The binder covered a largely hydrophobic patch on TsaE, a tRNA threonylcarbamoyladenosine biosynthesis protein from a Thermoleophilia bacterium. Nonpolar side chains from the target's strands formed the floor of this patch, bordered by a short helix and by loops rich in leucine, alanine and proline.

The target sequence: MDAAHGSMTLRTLDETAMLGRALAEVLARGDLVLLRGEVGAGKTTLVRAVARGLGIADPIVSPTYLLAQRYQGRHPLLHIDAYRLSGADDEELGLLLDDAPDAVTMVEWPDALSAGLPPAQMAITIEILDSRERLLRFTSRPSRLTDLERHLGDLRDRYVHAAAERGGDT

The starting binder, a 68-residue minibinder: SNWRDYFGSEQELLYAAKIFADFIFEFEFRFGESSAAKKFKEWLLTVYADIFGFSDAEELYDFLETLQ

In silico complex, binder last:
Amino acid sequence: MDAAHGSMTLRTLDETAMLGRALAEVLARGDLVLLRGEVGAGKTTLVRAVARGLGIADPIVSPTYLLAQRYQGRHPLLHIDAYRLSGADDEELGLLLDDAPDAVTMVEWPDALSAGLPPAQMAITIEILDSRERLLRFTSRPSRLTDLERHLGDLRDRYVHAAAERGGDT
Amino acid sequence: SNWRDYFGSEQELLYAAKIFADFIFEFEFRFGESSAAKKFKEWLLTVYADIFGFSDAEELYDFLETLQ
Repeated sequence: MDAAHGSMTLRTLDETAMLGRALAEVLARGDLVLLRGEVGAGKTTLVRAVARGLGIADPIVSPTYLLAQRYQGRHPLLHIDAYRLSGADDEELGLLLDDAPDAVTMVEWPDALSAGLPPAQMAITIEILDSRERLLRFTSRPSRLTDLERHLGDLRDRYVHAAAERGGDT
Repeated sequence: SNWRDYFGSEQELLYAAKIFADFIFEFEFRFGESSAAKKFKEWLLTVYADIFGFSDAEELYDFLETLQ
């Protein structure tokens, strides 16, 4: 089963919230979501939107404070900031990772490190187009993108589904 | 698990594994001394072992070494 691809643009926090609710409907326990993009691209903002869609009332703490945090919602959410791995000695991380199979895990990656990492269930790259507009690219298992498209509501007009097939090989 | 749940062919699996190998060895180079980074790397290997159809993280890691 080949990975599927899609893209959309977001311009407002309300649109990000709509996407977060849609993602919360399609993500399942044990899912790993990889978030890529430069600092300030909106990775943490998207995590907050998904958390809200999962019914999490707790504030999502800025990555500059914690390497990883687990939140309780419709699905537990494990939020990991890979920017903090260098030099970190965090004994709590092991305990949190033991519980990852029972959670939706969202990892923020440093842009320079994670280019090309294969998607587990979904990878989302956030590109800054201007001060307000972001381009999101999705790579995921086909069922996740089909389900996502179904839940996009008014955002559906912004969503572009791309063929998964690539010519291939070396 | 069955790698066919994630990949359409052995060629796609091998291509993804080569990319993952590049990532893992670059990760080790950049972060390898950190206790947190070691735990995170081993967790990633465990997750991707399941995806690539290996028994455990060690089996996957040994395979990735052959791709270098």

The binder's first helix ran along the target loop from W109 to P118 and reached target L85. Its second helix lay across target L32, I80, L97 and V107, and its N-terminal loop approached target M1, D2 and R141. All structures and all changes in binding described here came from computation, not experiment. Each variant was made from, and compared with, the best design so far, called the template. Substitutions always refer to the binder.

The first variant, R30Y, ranked far better and became the template. In the first helix, both the arginine and the tyrosine rested against target L113, but an aromatic ring probably made a better cover for a leucine than a flexible, charged chain did. Nearby, binder E26 gained hydrogen bonds to target S114, so some of the benefit may have been indirect.

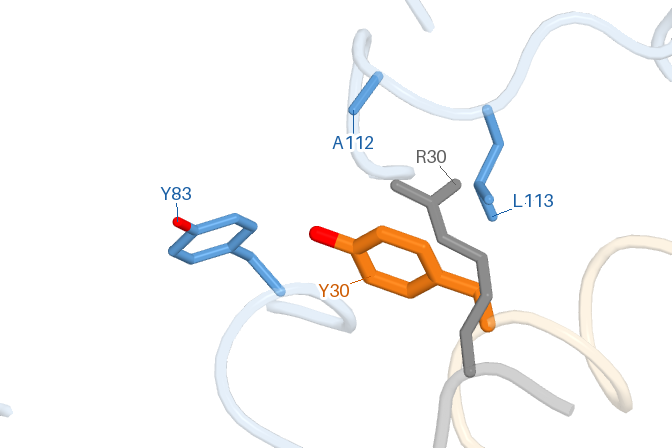
R30Y beside target Y83, A112 and L113, with the old side chain gray, the new one orange and target residues blue, as in all close-ups. Dashes in these pictures mark polar contacts in a single prediction; a bond that most other predictions lack is treated as absent in the text.

F20V with W43L was predicted to bind far more weakly. Binder F20 had touched target P118, while W43 had spanned target L32, L97, A100 and T105. The variant could not be placed reliably on the target. Both replacements were hydrophobic but smaller, which suggested that bulk mattered at one or both positions.

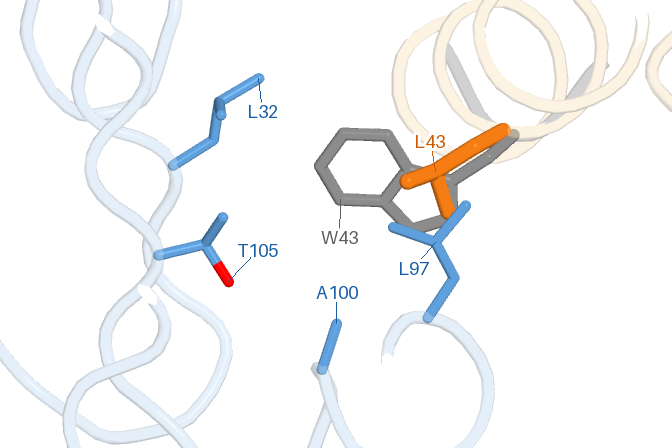
W43L laid onto the template's pose, with target L32, L97, A100 and T105.

Combining D5Y and E12F gave a design that was far inferior by the score. Binder D5 had formed a salt bridge with target R141, and E12 had hydrogen bonded to the backbone of target M1 and D2. The new rings could not reproduce the charge pairing, and no dependable binding geometry emerged. Removing the like-charge approach of E12 to target D2 did not rescue the pair.

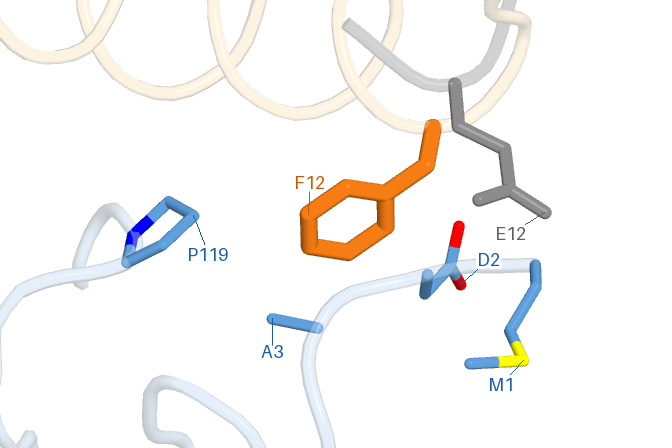
E12F laid onto the template's pose, near target M1, D2, A3 and P119.

D22T together with A36Y ranked far worse. Position 22, in the first helix, had only grazed target A115 and now made no consistent contact. Early in the second helix, A36 had sat against target A88 and D90, and the tyrosine also reached L67, L85, D89 and L93. Meanwhile binder E12 lost its hydrogen bonds to the target's N-terminus. Touching more residues locally did not guarantee a better interface.

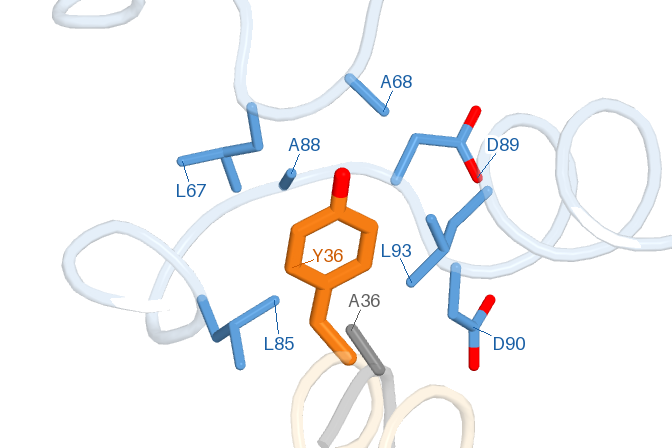
A36Y among target L67, A68, L85, A88, D89, D90 and L93.

The variant carrying Y6W and F40D also ranked far worse. Binder Y6 had contacted target A120 and R141 and hydrogen bonded to Q121. F40, in the second helix, had been surrounded by target I80, L85, L97, V107 and W109. The modelled complex was now uncertain. Burying a carboxylate among nonpolar groups is costly, making F40D the likelier cause, although it was not tested alone.

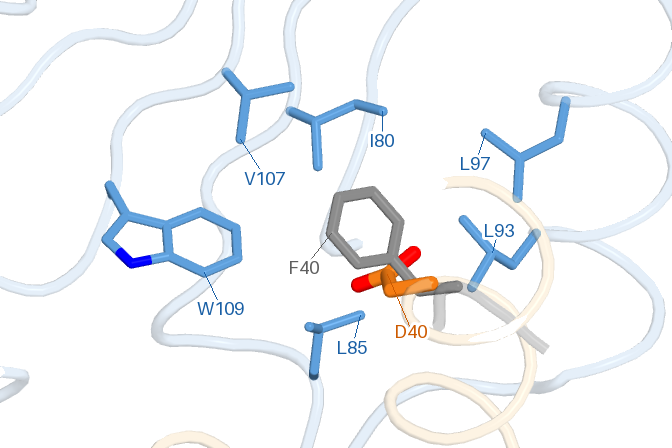
F40D laid onto the template's pose, facing target I80, L85, L93, L97, V107 and W109.

Y48F on its own was predicted to bind far more weakly. This second-helix tyrosine had lain against target P118 and P119 and hydrogen bonded to the P119 backbone. Phenylalanine lacks the hydroxyl for that bond, which may have mattered in this template, but there was no trustworthy complex in which to check.

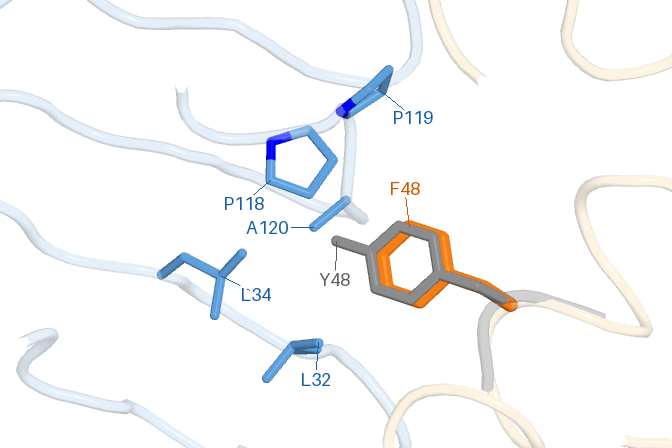
Y48F laid onto the template's pose, near target L32, L34, P118, P119 and A120.

With F20W and E26D, the design was far inferior by the score. The tryptophan kept the contact with target P118 and added L117. Binder E26, however, had touched target L113 and hydrogen bonded to S114 and the A115 backbone, whereas the aspartate held no lasting contact. Being one carbon shorter, it probably could not reach the loop, though the larger ring at 20 may also have contributed.

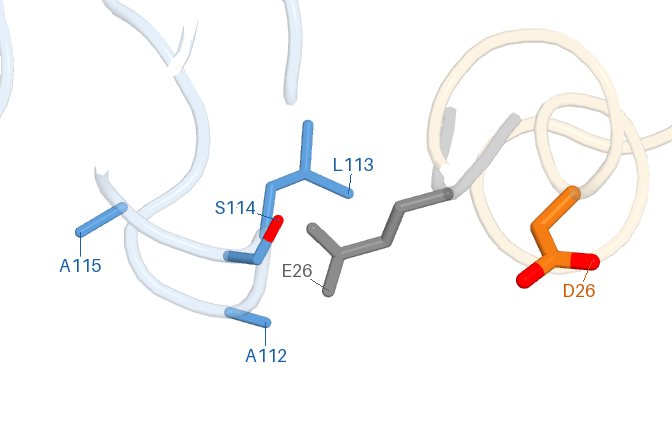
E26D beside target A112, L113, S114 and A115.

F23M paired with Y30W ranked better, and both substitutions passed into the template. The methionine kept the phenylalanine's contacts with target W109 and P118 but not L117, and the tryptophan stayed on target L113. Binder F27 and F31 now touched L113 too. A flexible side chain at 23 may have let the first helix settle differently, but the gain belonged to the pair.

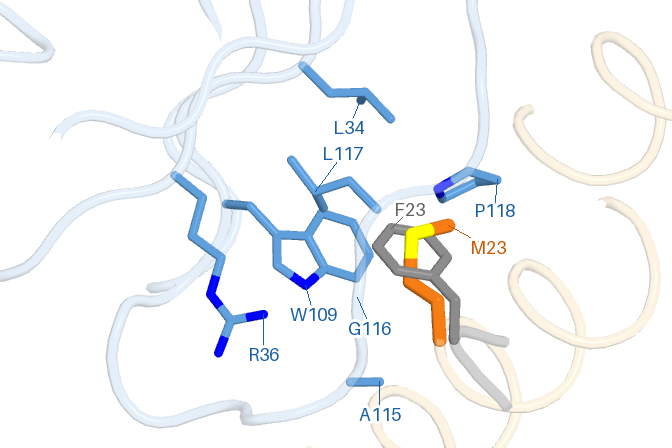
F23M with target L34, R36, W109, A115, G116, L117 and P118.

Made on this new template, Y48F ranked far worse. The tyrosine had contacted target L32, P118 and P119, again with a hydrogen bond to the P119 backbone. The phenylalanine variant found no convincing placement, so the changes at 23 and 30 had not made this substitution tolerable.

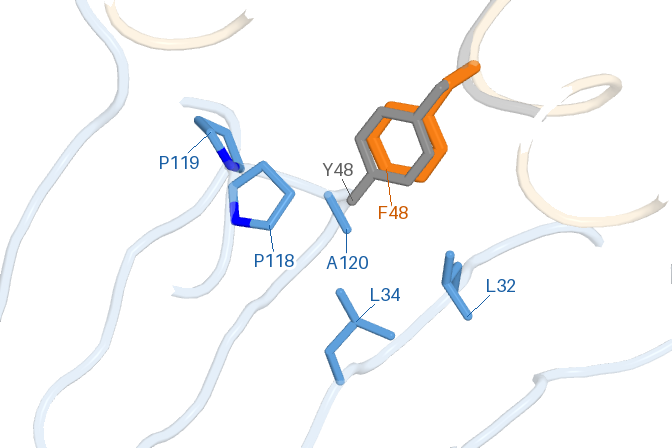
Y48F overlaid on the template's pose, with target L32, L34, P118, P119 and A120.

Next came D5E with M23F, for which predicted binding was far weaker. The glutamate kept the negative charge but lost the salt bridge, merely brushing target R141. The restored phenylalanine touched target W109, P118 and L113, while binder F27 lost L113 and F31 lost target Y83 and S86. Either a misplaced charge or a shifted helix could have been responsible.

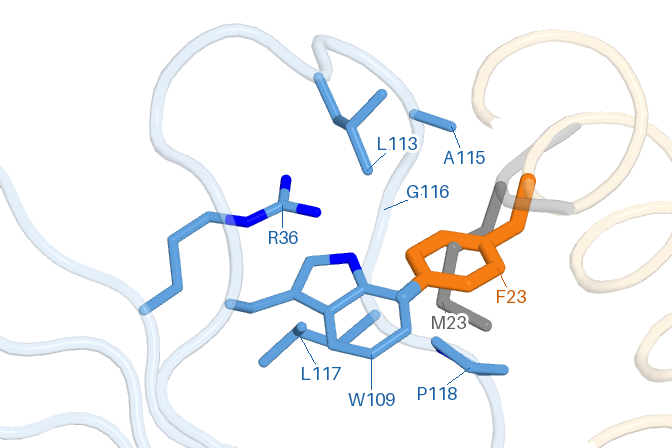
M23F with target R36, W109, L113, A115, G116, L117 and P118.

F27L and A36Q together were far inferior by the score. In the first helix, F27 had bridged target L85, W109 and L113, but the leucine reached only L85. The glutamine hydrogen bonded to the target backbone from G87 to D89, while binder W30 lost target L113 and D5 lost its salt bridge. The new polar contacts apparently did not repay these losses.

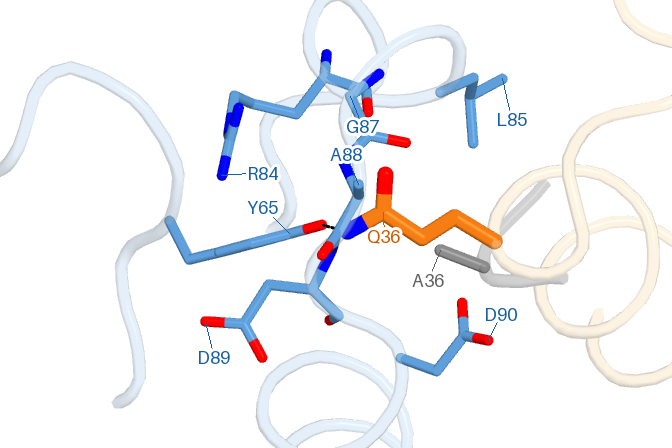
A36Q near target Y65, R84, L85, G87, A88, D89 and D90.

F29S with Y48F ranked better, and this variant became the template. Neither residue at position 29, in the first helix, engaged the target consistently. F48 lay against target P118 and A120 without the tyrosine's hydrogen bond, and binder W30 gained target A112. Since Y48F alone had fared far worse on the same template, F29S made the difference, and the hydroxyl at 48 was not indispensable. The contacts did not explain why, and F29S was never tested alone.

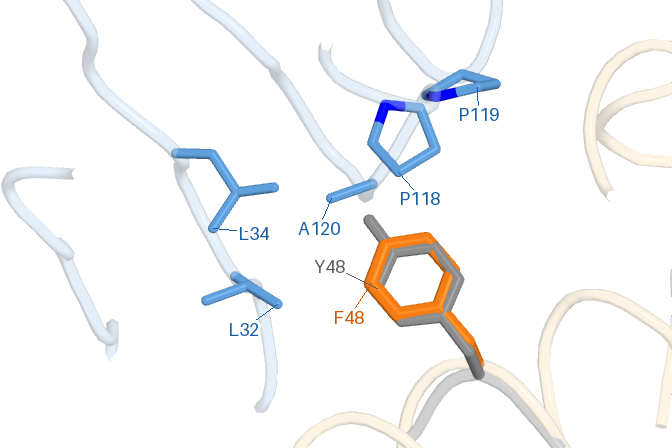
Y48F beside target L32, L34, P118, P119 and A120.

S35R plus F40E was predicted to bind far more weakly. Binder S35, at the start of the second helix, had touched target D90, and F40 had nestled among target I80, L85, L97 and V107. No reliable complex was obtained. An arginine might have paired with D90, but the glutamate, like the earlier aspartate, brought charge to a hydrophobic site.

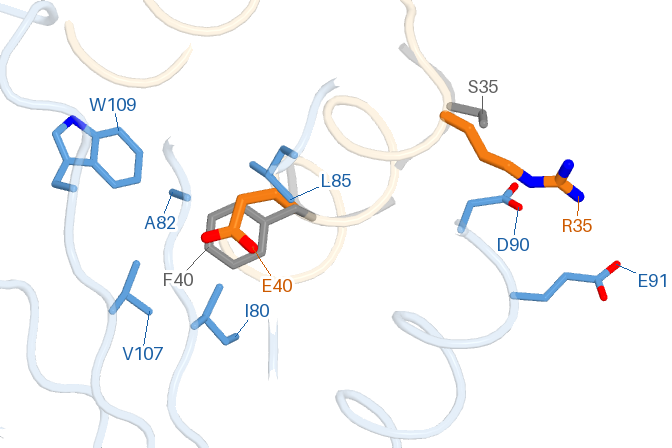
F40E and S35R laid onto the template's pose, with target I80, A82, L85, D90, E91, V107 and W109.

The combination of A16W and S35V ranked far worse. In the first helix, A16 had touched target P119, and the tryptophan extended to L117 and P118. Binder I19 lost both of those partners and M23 lost P118, as though the large ring had displaced its neighbors. The valine also moved from target D90 to D89 and E91, so crowding was only one possible cause.

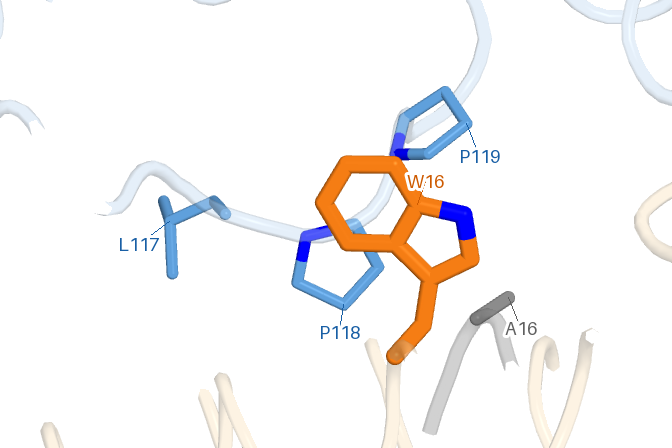
A16W against target L117, P118 and P119.

The single substitution I51K was far inferior by the score. This second-helix isoleucine had made only glancing contact with target P119, A120 and Q121, yet the lysine variant could not be positioned with confidence. Such light contacts hardly explained so large an effect. The charge may have been unwelcome there, or the isoleucine may have supported the binder's own fold.

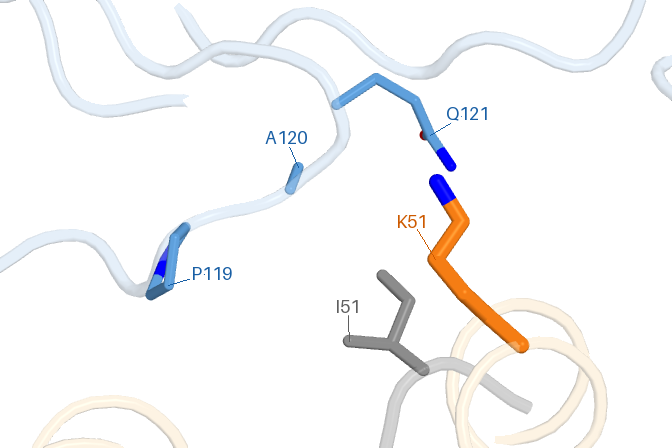
I51K laid onto the template's pose, near target P119, A120 and Q121.

W30Y with S35V ranked far worse. The tyrosine kept target L113 but lost A112, and the valine did not maintain the serine's contact with target D90. Further along the first helix, binder I19 and M23 both lost target P118, suggesting that the disturbance spread beyond the substituted sites.

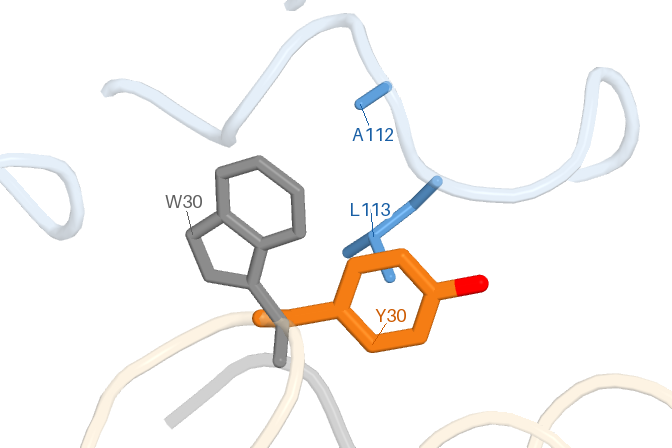
W30Y beside target A112 and L113.

W30Y alone ranked about the same as the template, which kept its tryptophan. The tyrosine touched both target A112 and L113, just as the larger ring had. Either aromatic residue therefore seemed to suit this site, which pointed to S35V as the main liability in the preceding pair.

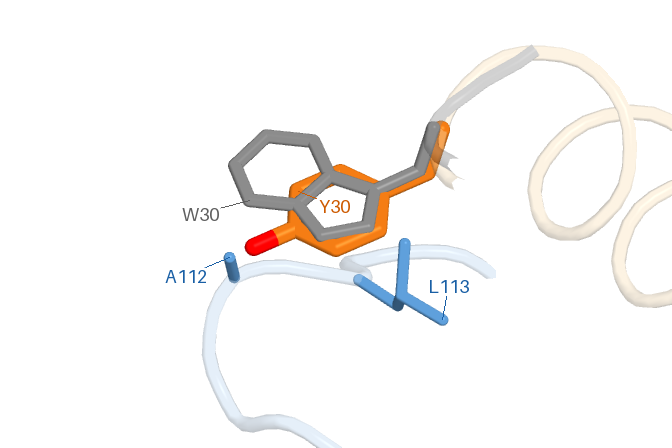
W30Y as a single substitution, with target A112 and L113.

For F31L with W43I, predicted binding was far weaker. Binder F31, at the end of the first helix, had contacted target L85 and P110, and W43 had covered target L32, L97, A100 and T105. The variant had no well-defined position on the target. As in the pair containing W43L, smaller aliphatic side chains probably left too much surface uncovered, though neither substitution was isolated.

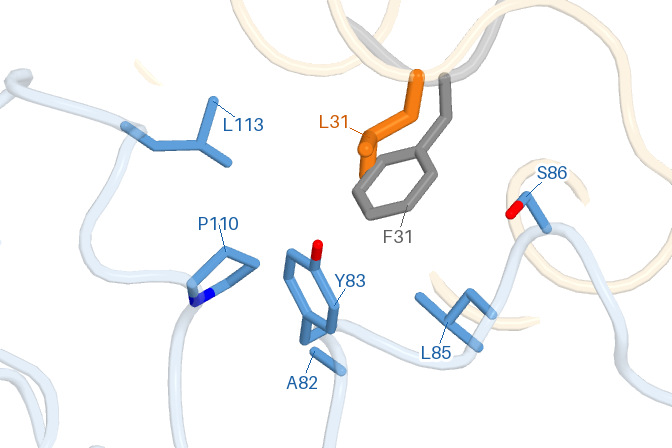
F31L laid onto the template's pose, among target A82, Y83, L85, S86, P110 and L113.

S35V by itself ranked far worse. The serine had sat next to target D90, and with valine the binding geometry became uncertain. Valine cannot offer a hydroxyl to an acidic neighbor, and its branched side chain is poorly suited to starting a helix. Either could explain why every variant containing it fared badly.

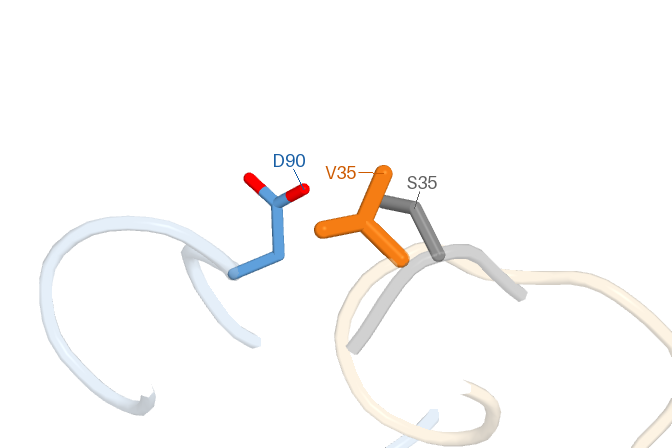
S35V laid onto the template's pose, beside target D90.

The best design overall was thus the one produced by F29S with Y48F. It differed from the start by F23M, F29S, R30W and Y48F, ranked far better than the start, and had a confidently predicted interface.

Its sequence: SNWRDYFGSEQELLYAAKIFADMIFEFESWFGESSAAKKFKEWLLTVFADIFGFSDAEELYDFLETLQ

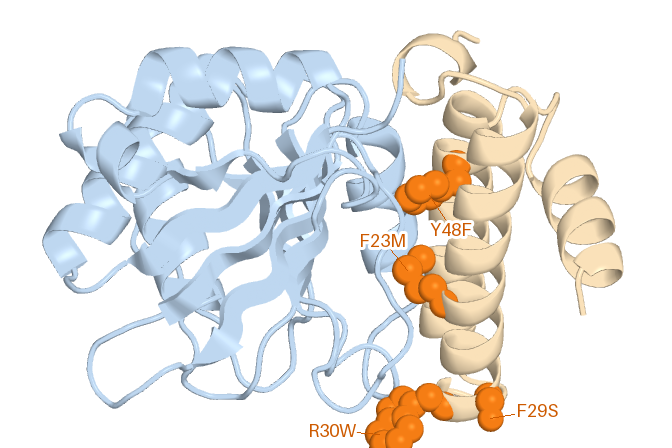
The whole final complex, with the target pale blue, the binder pale orange and side chains that differ from the start as orange spheres.

For this target, the predictions favored a broad hydrophobic face on the binder. Its center was F40, against target I80, L85, L97 and V107, and W43, against target L32, L97, A100 and T105. Binder F27 and F31 covered target L85, while F20 and a flexible M23 met target P118. The clearest single gain came from an aromatic ring at position 30, over target L113, where tyrosine and tryptophan served about equally. Position 48 took an aromatic ring beside target P118, but phenylalanine was favored there only in the company of S29.

Around that face, the predictions favored polar residues of the right reach: binder D5 for target R141, E26 for target S114 and A115, and S35 beside target D90. They argued most directly against valine at 35 and lysine at 51. With less certainty, because the evidence came from paired substitutions, they also argued against charge at 40, smaller side chains at 27, 31 and 43, and bulky replacements for the alanines at 16 and 36.